The target is a bacterial DUF86 domain-containing protein.

Target sequence: MLDQTLTTNKINDIRNYLDELLPLLKKESREIIDESLVLHTVERLFQLIVDSAIDLNTHIISQSHLAVPADYQSTFIVLGENKILPMEFALEIAPSVGLRNLIVHKYGNVDMKRMVDDIKNNIGDYLQYLKLVSATVINID

Starting nanobody binder, numbered sequentially along the chain: QVQLQESGGGLVQPGGSLRLSCAASGSSISDYNVGWYRQPPGKQREWVATILPNGKKYYADSVKGRFAISRDNAKNTVYLQMNDLKPEDTAVYYCNAKNYGGGSWGQGTQVTVSS

A model of the two together, with the target as the first chain:
């Protein structure tokens, strides 16, 4: 049995973070980079979205009596394998965990414009994720 | 930036086999999700199979049991073994390599299954 309060809170958190992030992403990537407060906010919001999605994935997997995978990218894959997400979509969104890790750790010679462009390119997947998980989880409960 | 080139397509009779190759250059594909897609004549591109960096493999229902995807990181190449081919498998086959930064597509190789 899914904990409806936890699930609803995580969905609402993701929705709120997306509502804050999307207007900022309408700025040109160079504009975002040149304004350090905007850049830090974009980075933090993306991290929160991804981490909240991973937490939600993990909760769904655990409450569905499935083995929780050791790595966070695989939480999306397990949802695909169990038809909670379409498999092709799970495969599409899972690599964004790597982008979240890049942002948090700022590995080596990070190209900041490319990093911001990658956030812009991945954020639509989180809009679709929210639709899919909301429809599946809320309707089941 | 990874660059991809497909090869191994051709004309084959129903029930036959082909092996497609997706050779990568410019970057190692060892950390990429590599997928095969196909575009049948007059239809939209559709997903066929994907192999993950950890070696796990996923297939569209229409090809399960007939197609096998594999990866050789030493050769920077992904393969699609296609067995028991049917006329509905006729399409241009594309490979796609995706990581967190987005994806790259090959230019495609034609597979035609015809009597």
């Amino acid at each position: 049995m899914l904990d409806q309060t936890l699930t609803t809170n995580k969905i609402n958190d993701i929705r709120n973070y997306l509502d804050e992030l999307l207007p900022l992403l309408k700025k040109e990537s160079r504009e975002i980079i040149d304004e350090s407060l905007v850049l830090h906010t974009v980075e933090r919001l993306f991290q929160l979205i991804v981490d909240s999605a991973i937490d939600l994935n993990t909760h769904i997997i655990s409450q569905s009596h499935l083995a929780v995978p050791a790595d966070y990218q695989s939480t999306f894959i397990v949802l695909g394998e169990n038809k909670i997400l379409p498999m092709e979509f799970a495969l599409e969104i899972a690599p964004s965990v790597g982008l979240r890790n890049l942002i948090v750790h700022k590995y080596g010679n990070v190209d900041m414009k490319r990093m911001v462009d990658d956030i812009k390119n991945n954020i639509g997947d989180y809009l679709q994720y929210l639709k899919l998980v909301s429809a599946t989880v809320i309707n089941i409960d | 930036q990874v660059q991809l080139q497909e090869s191994g397509g051709g004309l084959v009779q129903p029930g036959g086999s082909l092996r497609l190759s997706c050779a990568a250059s410019g970057s190692s594909i060892s950390d990429y999700n590599v997928g095969w897609y196909r575009q049948p004549p007059g239809k939209q591109r559709e997903w066929v199979a994907t192999i993950l960096p950890n070696g796990k493999k996923y297939y569209a229902d229409s090809v399960k049991g007939r197609f096998a995807i594999s990866r050789d990181n030493a050769k920077n190449t992904v393969y699609l073994q296609m067995n028991d081919l049917k006329p509905e498998d006729t399409a241009v086959y594309y490979c796609n390599a995706k990581n967190y930064g987005g994806g790259s597509w090959g230019q495609g190789t034609q597979v035609t299954v015809s009597s």

All structures here are computed, and each outcome reflects a prediction about the interface rather than a measured affinity.

## Trial 1: Three neighbours in CDR3

Problem: What do the binder swaps K98R, N99T and Y100F do to the starting design?

Solution: The variant scores level with the start, which remains the running best. R98 still touches target E92 but lacks lysine's salt bridge to it, and position 99 only grazes target P95 either way. F100 keeps tyrosine's contacts with target G98, L99 and L102 and its backbone hydrogen bond to N122, adding D118. The hydroxyl therefore seems dispensable.

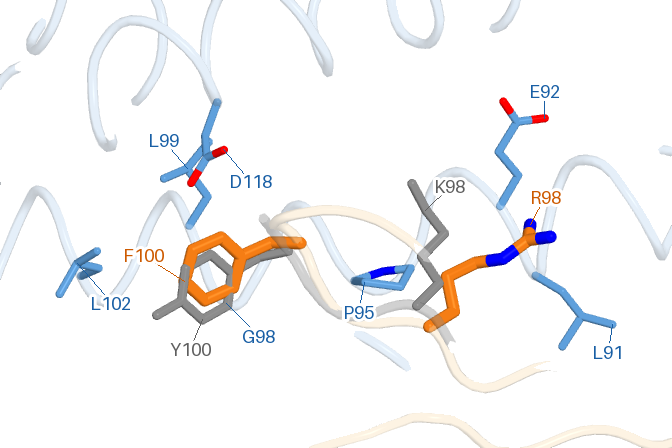
Binder Y100F and K98R near target E92, P95 and L99, with old side chains gray, new ones orange and target residues blue. Only one of the repeated predictions is pictured each time, with dashes for its possible hydrogen bonds; a bond that most other predictions lack is treated as absent in the text.

## Trial 2: Aspartates and a proline

Problem: How does the binder fare with Y58D in CDR2 and K98P and Y100D in CDR3?

Solution: It scores far below the running best, and no reliable bound arrangement is predicted. Binder Y58 lay against target I77, E81, M87 and L91, K98 paired with E92, and Y100 covered L99 and L102. Aspartate is a poor partner for such greasy or acidic surfaces, and proline cannot form a salt bridge, so any of the three could be responsible.

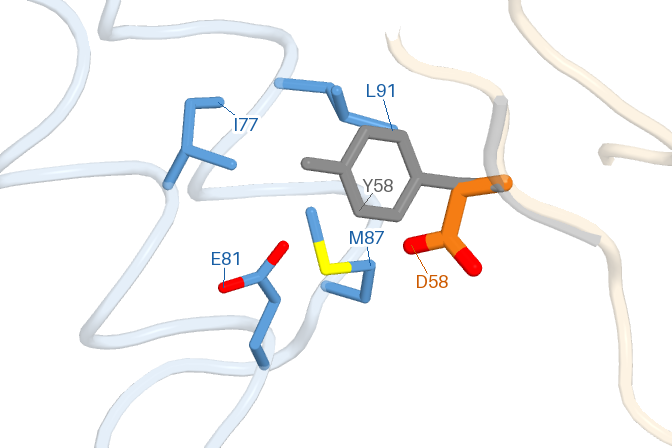
Binder Y58D, laid onto the earlier design's pose, beside target I77, E81, M87 and L91.

## Trial 3: Rearranging the rings

Problem: What follows from Y58L, N99Y and Y100F?

Solution: The score is about unchanged, and the start stays. Binder L58 touches target I77 and E81 but gives up M87, L91 and the hydrogen bond to E81. Y99 merely brushes target P95, while F100 adds P95 to its existing contacts. A new salt bridge from binder D61 to target K83 may help offset the losses.

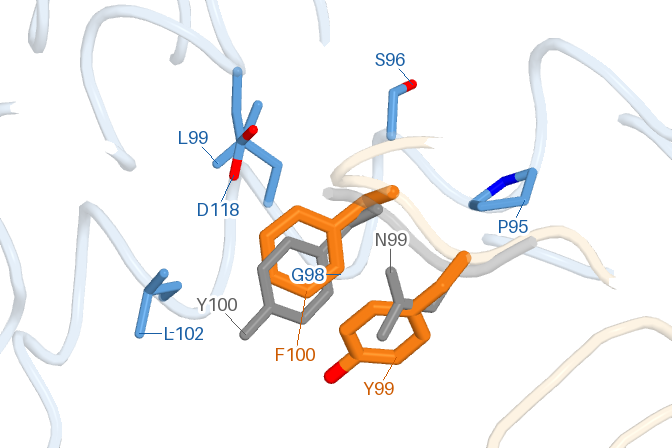
Binder Y100F and N99Y near target P95, L99 and L102.

## Trial 4: Three serines

Problem: What happens with N33S in CDR1, plus Y100S and G101S?

Solution: This design falls far below the running best. Binder S33 loses asparagine's faint contact with target L91 and P95. S100 keeps the backbone bond to target N122 but no longer reaches L102, and S101 gains a hydrogen bond to D118. That bond probably cannot replace a ring covering a hydrophobic surface.

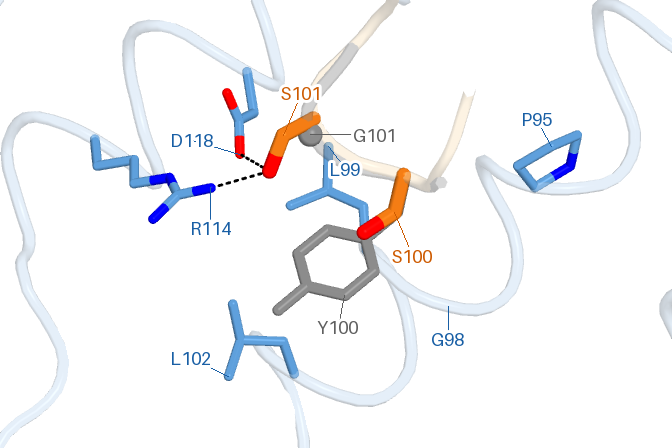
Binder Y100S and G101S near target L99, L102 and D118.

## Trial 5: Arginine and phenylalanine

Problem: How do K98R and Y100F fare as a pair?

Solution: Together they score above the start and become the running best. Binder R98 trades the salt bridge with target E92 for contact with both E92 and P95, and F100 adds D118. The binder also shifts: its N33 hydrogen-bonds to target Q73, and framework Y37 and R45 engage E88, while Y58 loses M87 and its bond to E81. Only N99T separates this design from trial 1, and that position's faint contact does not explain the difference.

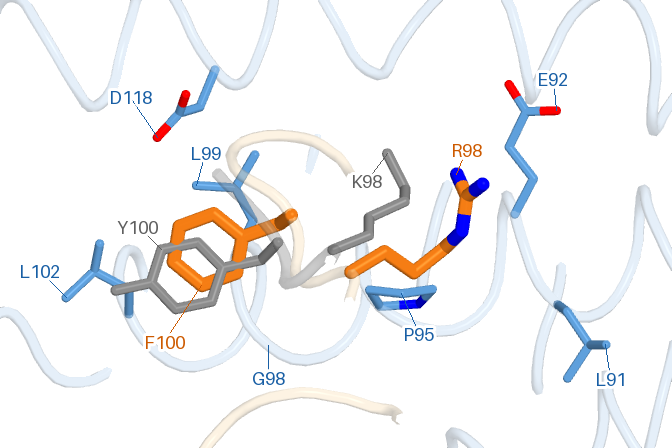
Binder Y100F and K98R near target E92, P95, L99 and D118.

## Trial 6: Lysine in CDR1

Problem: With R98 and F100 carried forward, what do N33K and G101N do?

Solution: The result is far below the running best. Binder K33 loses the hydrogen bond to target Q73 and only skims L91 and P95. N101 makes a backbone hydrogen bond to target R114, where glycine had grazed D118. The binder shifts, breaking its R45 salt bridge with target E88 and its Y58 bond to S74. A long, charged side chain may fit poorly where a short amide meets Q73.

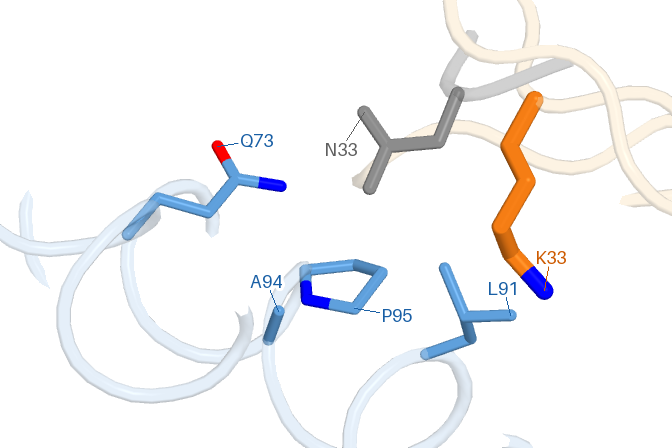
Binder N33K near target Q73, L91 and P95.

## Trial 7: Two tyrosines

Problem: Where do L52Y in CDR2 and R98Y leave the design?

Solution: They put it far below the running best. Binder Y52 rests against target Q73, I77 and L91, more contact than leucine made. Y98, however, retains only a light touch on target L91 and P95, and binder R45 loses its salt bridge to E88. Removing a positive charge beside target E88 and E92 is a plausible cost, though Y52 may contribute too.

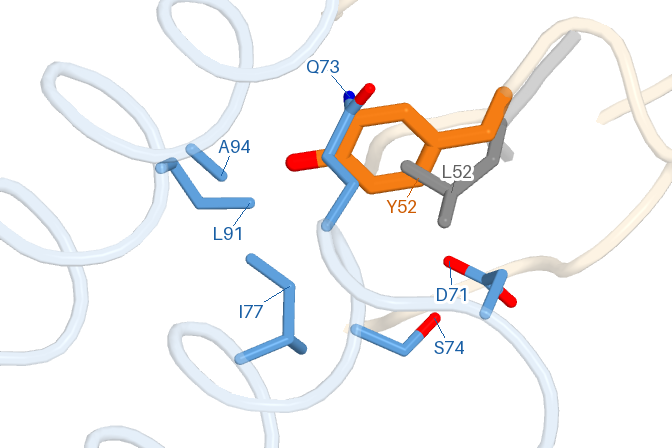
Binder L52Y near target Q73, I77 and L91.

## Trial 8: Positions 56 and 103

Problem: What comes of K56S in CDR2 and G103N in CDR3?

Solution: The pair scores above the running best and is carried forward. Their own contacts do not explain why: position 56 grazes target D71 and S74 before and after, and 103 has no stable contact. Elsewhere, binder L52 settles against target I77, Y37 hydrogen-bonds to E88, and R98 takes over the E88 salt bridge from R45. The benefit may be indirect.

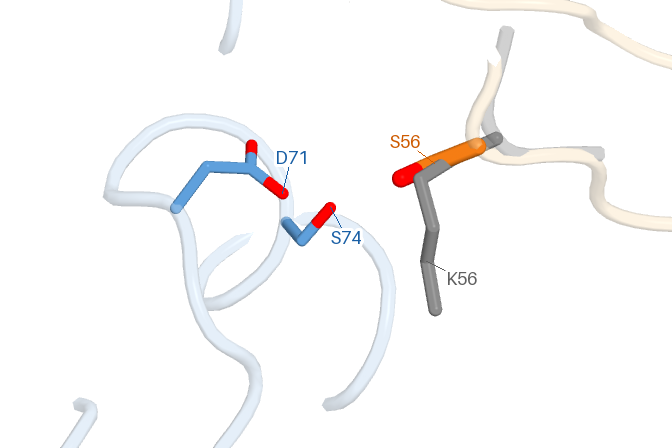
Binder K56S near target D71 and S74.

## Trial 9: Leucine and asparagine

Problem: How does the running best respond to Y58L and R98N?

Solution: The variant scores far below it. Binder L58 keeps target I77 but loses E81 and the hydrogen bond to S74. N98 bonds to the backbone of target L91 and E92, yet gives up the E88 salt bridge, and binder Y37 loses its E88 bond too. Since Y58L was tolerated in trial 3, the missing arginine is the likelier cause.

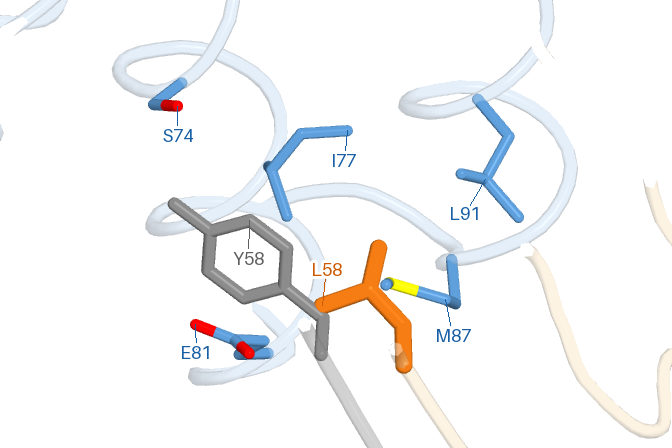
Binder Y58L near target S74, I77 and E81.

## Trial 10: Smaller side chains

Problem: What is the effect of N54S in CDR2 with F100L?

Solution: The design scores below the running best. Binder S54 preserves the hydrogen bond to target D71 and fits closer against it. L100 retains target G98 and L99 but loses L102, D118 and the backbone bond to N122. This suggests that position 100 needs a ring's breadth as well as its hydrophobicity.

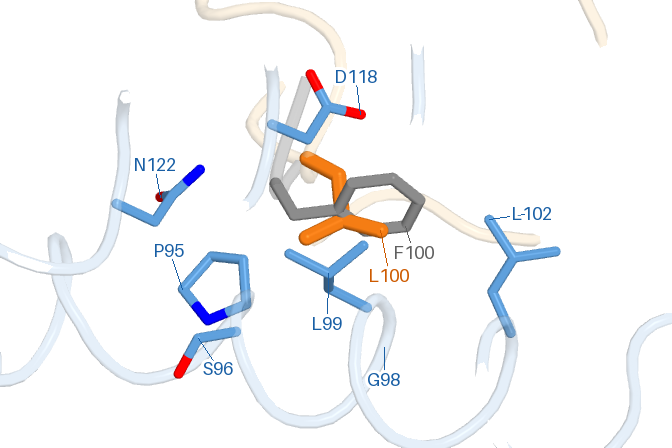
Binder F100L near target L99, L102, D118 and N122.

## Trial 11: Aromatic for aromatic

Problem: What do Y58F and F100W change?

Solution: They score on a par with the running best, which stays. Binder F58 loses the hydrogen bond to target S74 but still lies against S74, I77 and E81. W100 leaves target G98 and L102, reaches residues including F46, P95, I123 and Y126, and hydrogen-bonds to D125. The wider contact brings no net gain in this pairing.

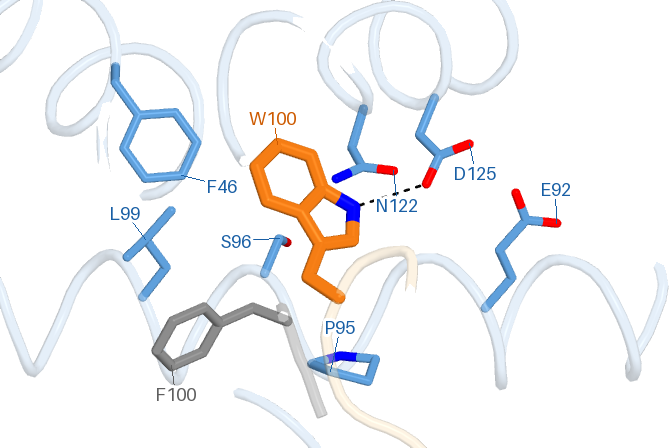
Binder F100W near target F46, P95, N122 and D125.

## Trial 12: CDR1 and CDR2

Problem: How do D31G, N54T and K57A compare with the running best?

Solution: They score about the same and are not kept. Binder positions 31 and 57 make no lasting target contact in either form. T54 keeps the hydrogen bond to target D71 and nestles against it, and binder S56 also bonds to D71. Binder L52 meanwhile exchanges target I77 for Q73, so gains and losses may cancel.

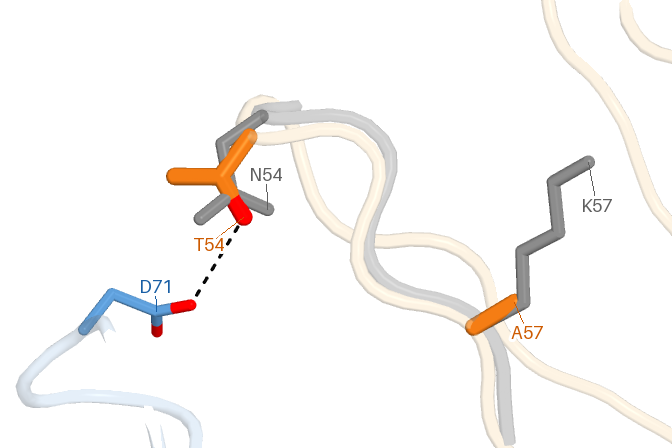
Binder N54T and K57A with target D71.

## Trial 13: Three hydroxyls

Problem: What results from P53S, N54T and N99T?

Solution: This set scores above the running best and replaces it. Proline only skimmed target Q73, whereas binder S53 hydrogen-bonds to it. Binder T54 and S56 both bond to target D71, and L52 adds Q73 while keeping I77. T99 still only grazes target P95, and F100 leaves G98, L102 and D118. N54T and N99T each appeared in a tie, making S53 a reasonable but unproven source of the gain.

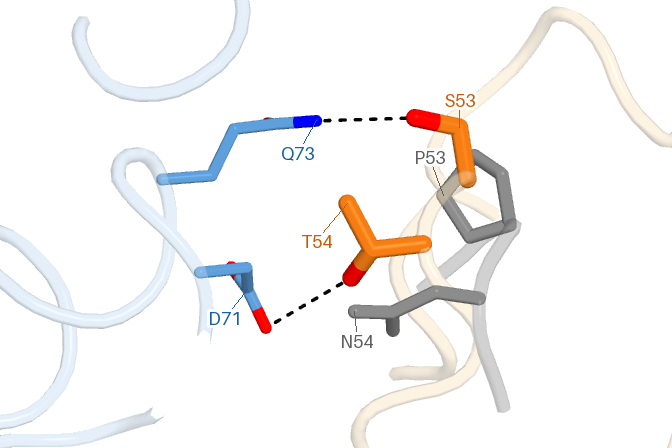
Binder N54T and P53S with target D71 and Q73.

## Trial 14: Positions 33, 52 and 58

Problem: With those three swaps retained, what do N33L, L52Y and Y58R do?

Solution: The score lands far below the running best. Binder L33 touches target P95 but cannot hydrogen-bond to Q73, and both Y52 and S53 lose their hold on Q73 as well. R58 forms a salt bridge with target E81 but leaves S74, while binder Y37 loses E88. The new charge pair seems too little to pay for these losses.

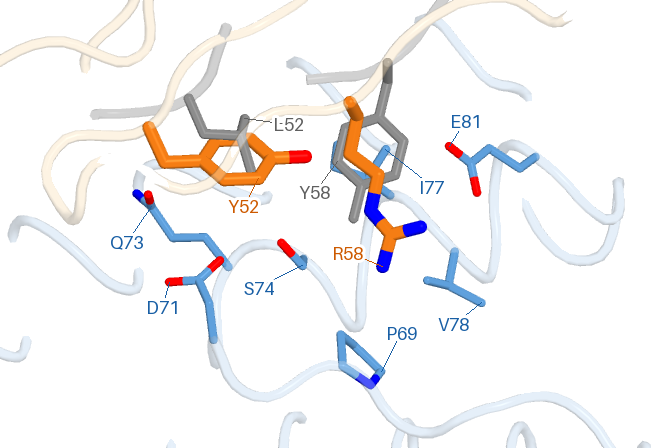
Binder Y58R and L52Y near target Q73, S74, I77 and E81.

## Trial 15: Positions 52, 58 and 101

Problem: How does the combination L52Y, Y58N and G101R fare?

Solution: It scores far below the running best. Binder Y52 keeps only target I77, and N58 bonds to E81 but loses S74. R101 forms a salt bridge with target D118 while sitting close to R114, a like charge that may cancel the benefit. Binder Y37 also loses target E88, and T50 loses L91, so the damage is hard to assign.

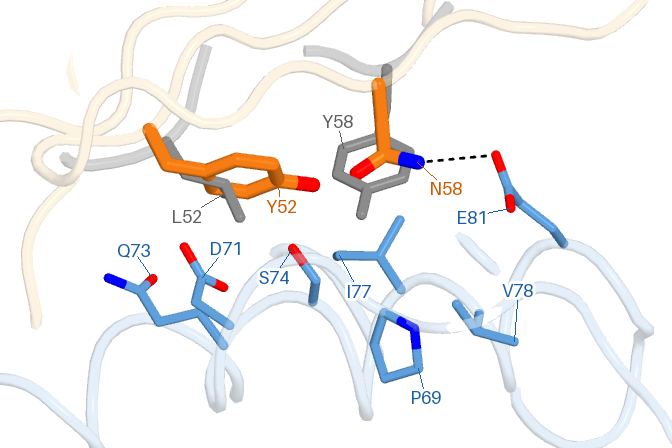
Binder Y58N and L52Y near target S74, I77 and E81.

## Trial 16: Changing the charge

Problem: What happens with N33D and R98F?

Solution: Far below the running best is where this pair scores. Binder D33 preserves the hydrogen bond to target Q73. F98 touches target L91 and E92 but loses P95 and the E88 salt bridge, and binder Y37 lets go of E88. Both swaps make the binder more negative, which probably suits this acidic face poorly.

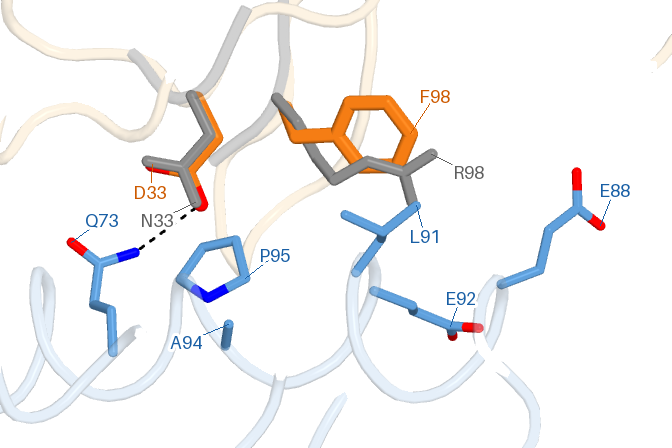
Binder R98F and N33D near target Q73, E88, L91 and E92.

## Trial 17: An amide and two rings

Problem: What do S53N, Y58F and F100W do?

Solution: The variant scores even with the running best, which stays. Binder N53 bonds to target Q73 as serine did, and F58 keeps its surface contacts without the S74 hydrogen bond. W100 adds target I119, I123, Y126 and a hydrogen bond to D125, while binder L52 loses I77. As in trial 11, these rings appear tolerated without a net advantage.

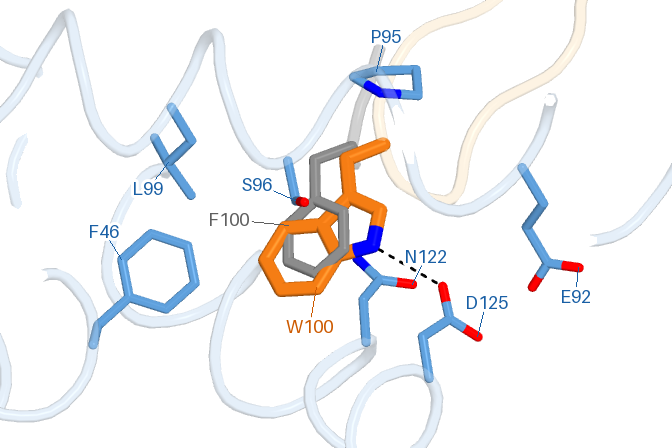
Binder F100W near target F46, P95, N122 and D125.

## What the target wants

The overall best comes from trial 13. It carries P53S, N54T, K56S, K98R, N99T, Y100F and G103N, scores far above the start, and has a confidently predicted interface.

Final sequence: QVQLQESGGGLVQPGGSLRLSCAASGSSISDYNVGWYRQPPGKQREWVATILSTGSKYYADSVKGRFAISRDNAKNTVYLQMNDLKPEDTAVYYCNARTFGGNSWGQGTQVTVSS

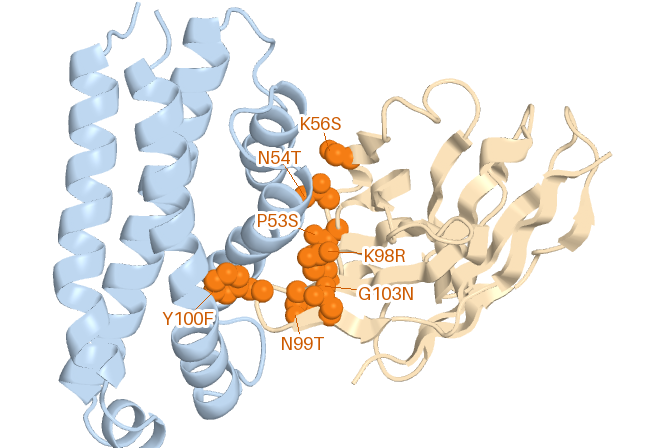
The final complex, with the target pale blue, the binder pale orange and side chains that differ from the start as orange spheres.

The predictions favor an aromatic ring at binder position 100, against target F46, P95 and L99, with a backbone hydrogen bond to N122. They favor a positive side chain at 98, where arginine pairs with target E88 and lies along L91, E92 and P95. Binder Y37 also holds E88, while W47 and T50 cover L91.

Around target D71 and Q73, they favor small hydrogen-bonding residues: binder N33, S53, T54 and S56. Binder L52 and a tyrosine or phenylalanine at 58 cover target S74 and I77.

The swaps to avoid, judging from lower-scoring designs, are uncharged residues at binder 98, non-aromatic ones at 100, charged or small polar ones at 58, tyrosine at 52, and replacements for N33 or G101. Each was tested only alongside other swaps, so its individual cost remains an inference.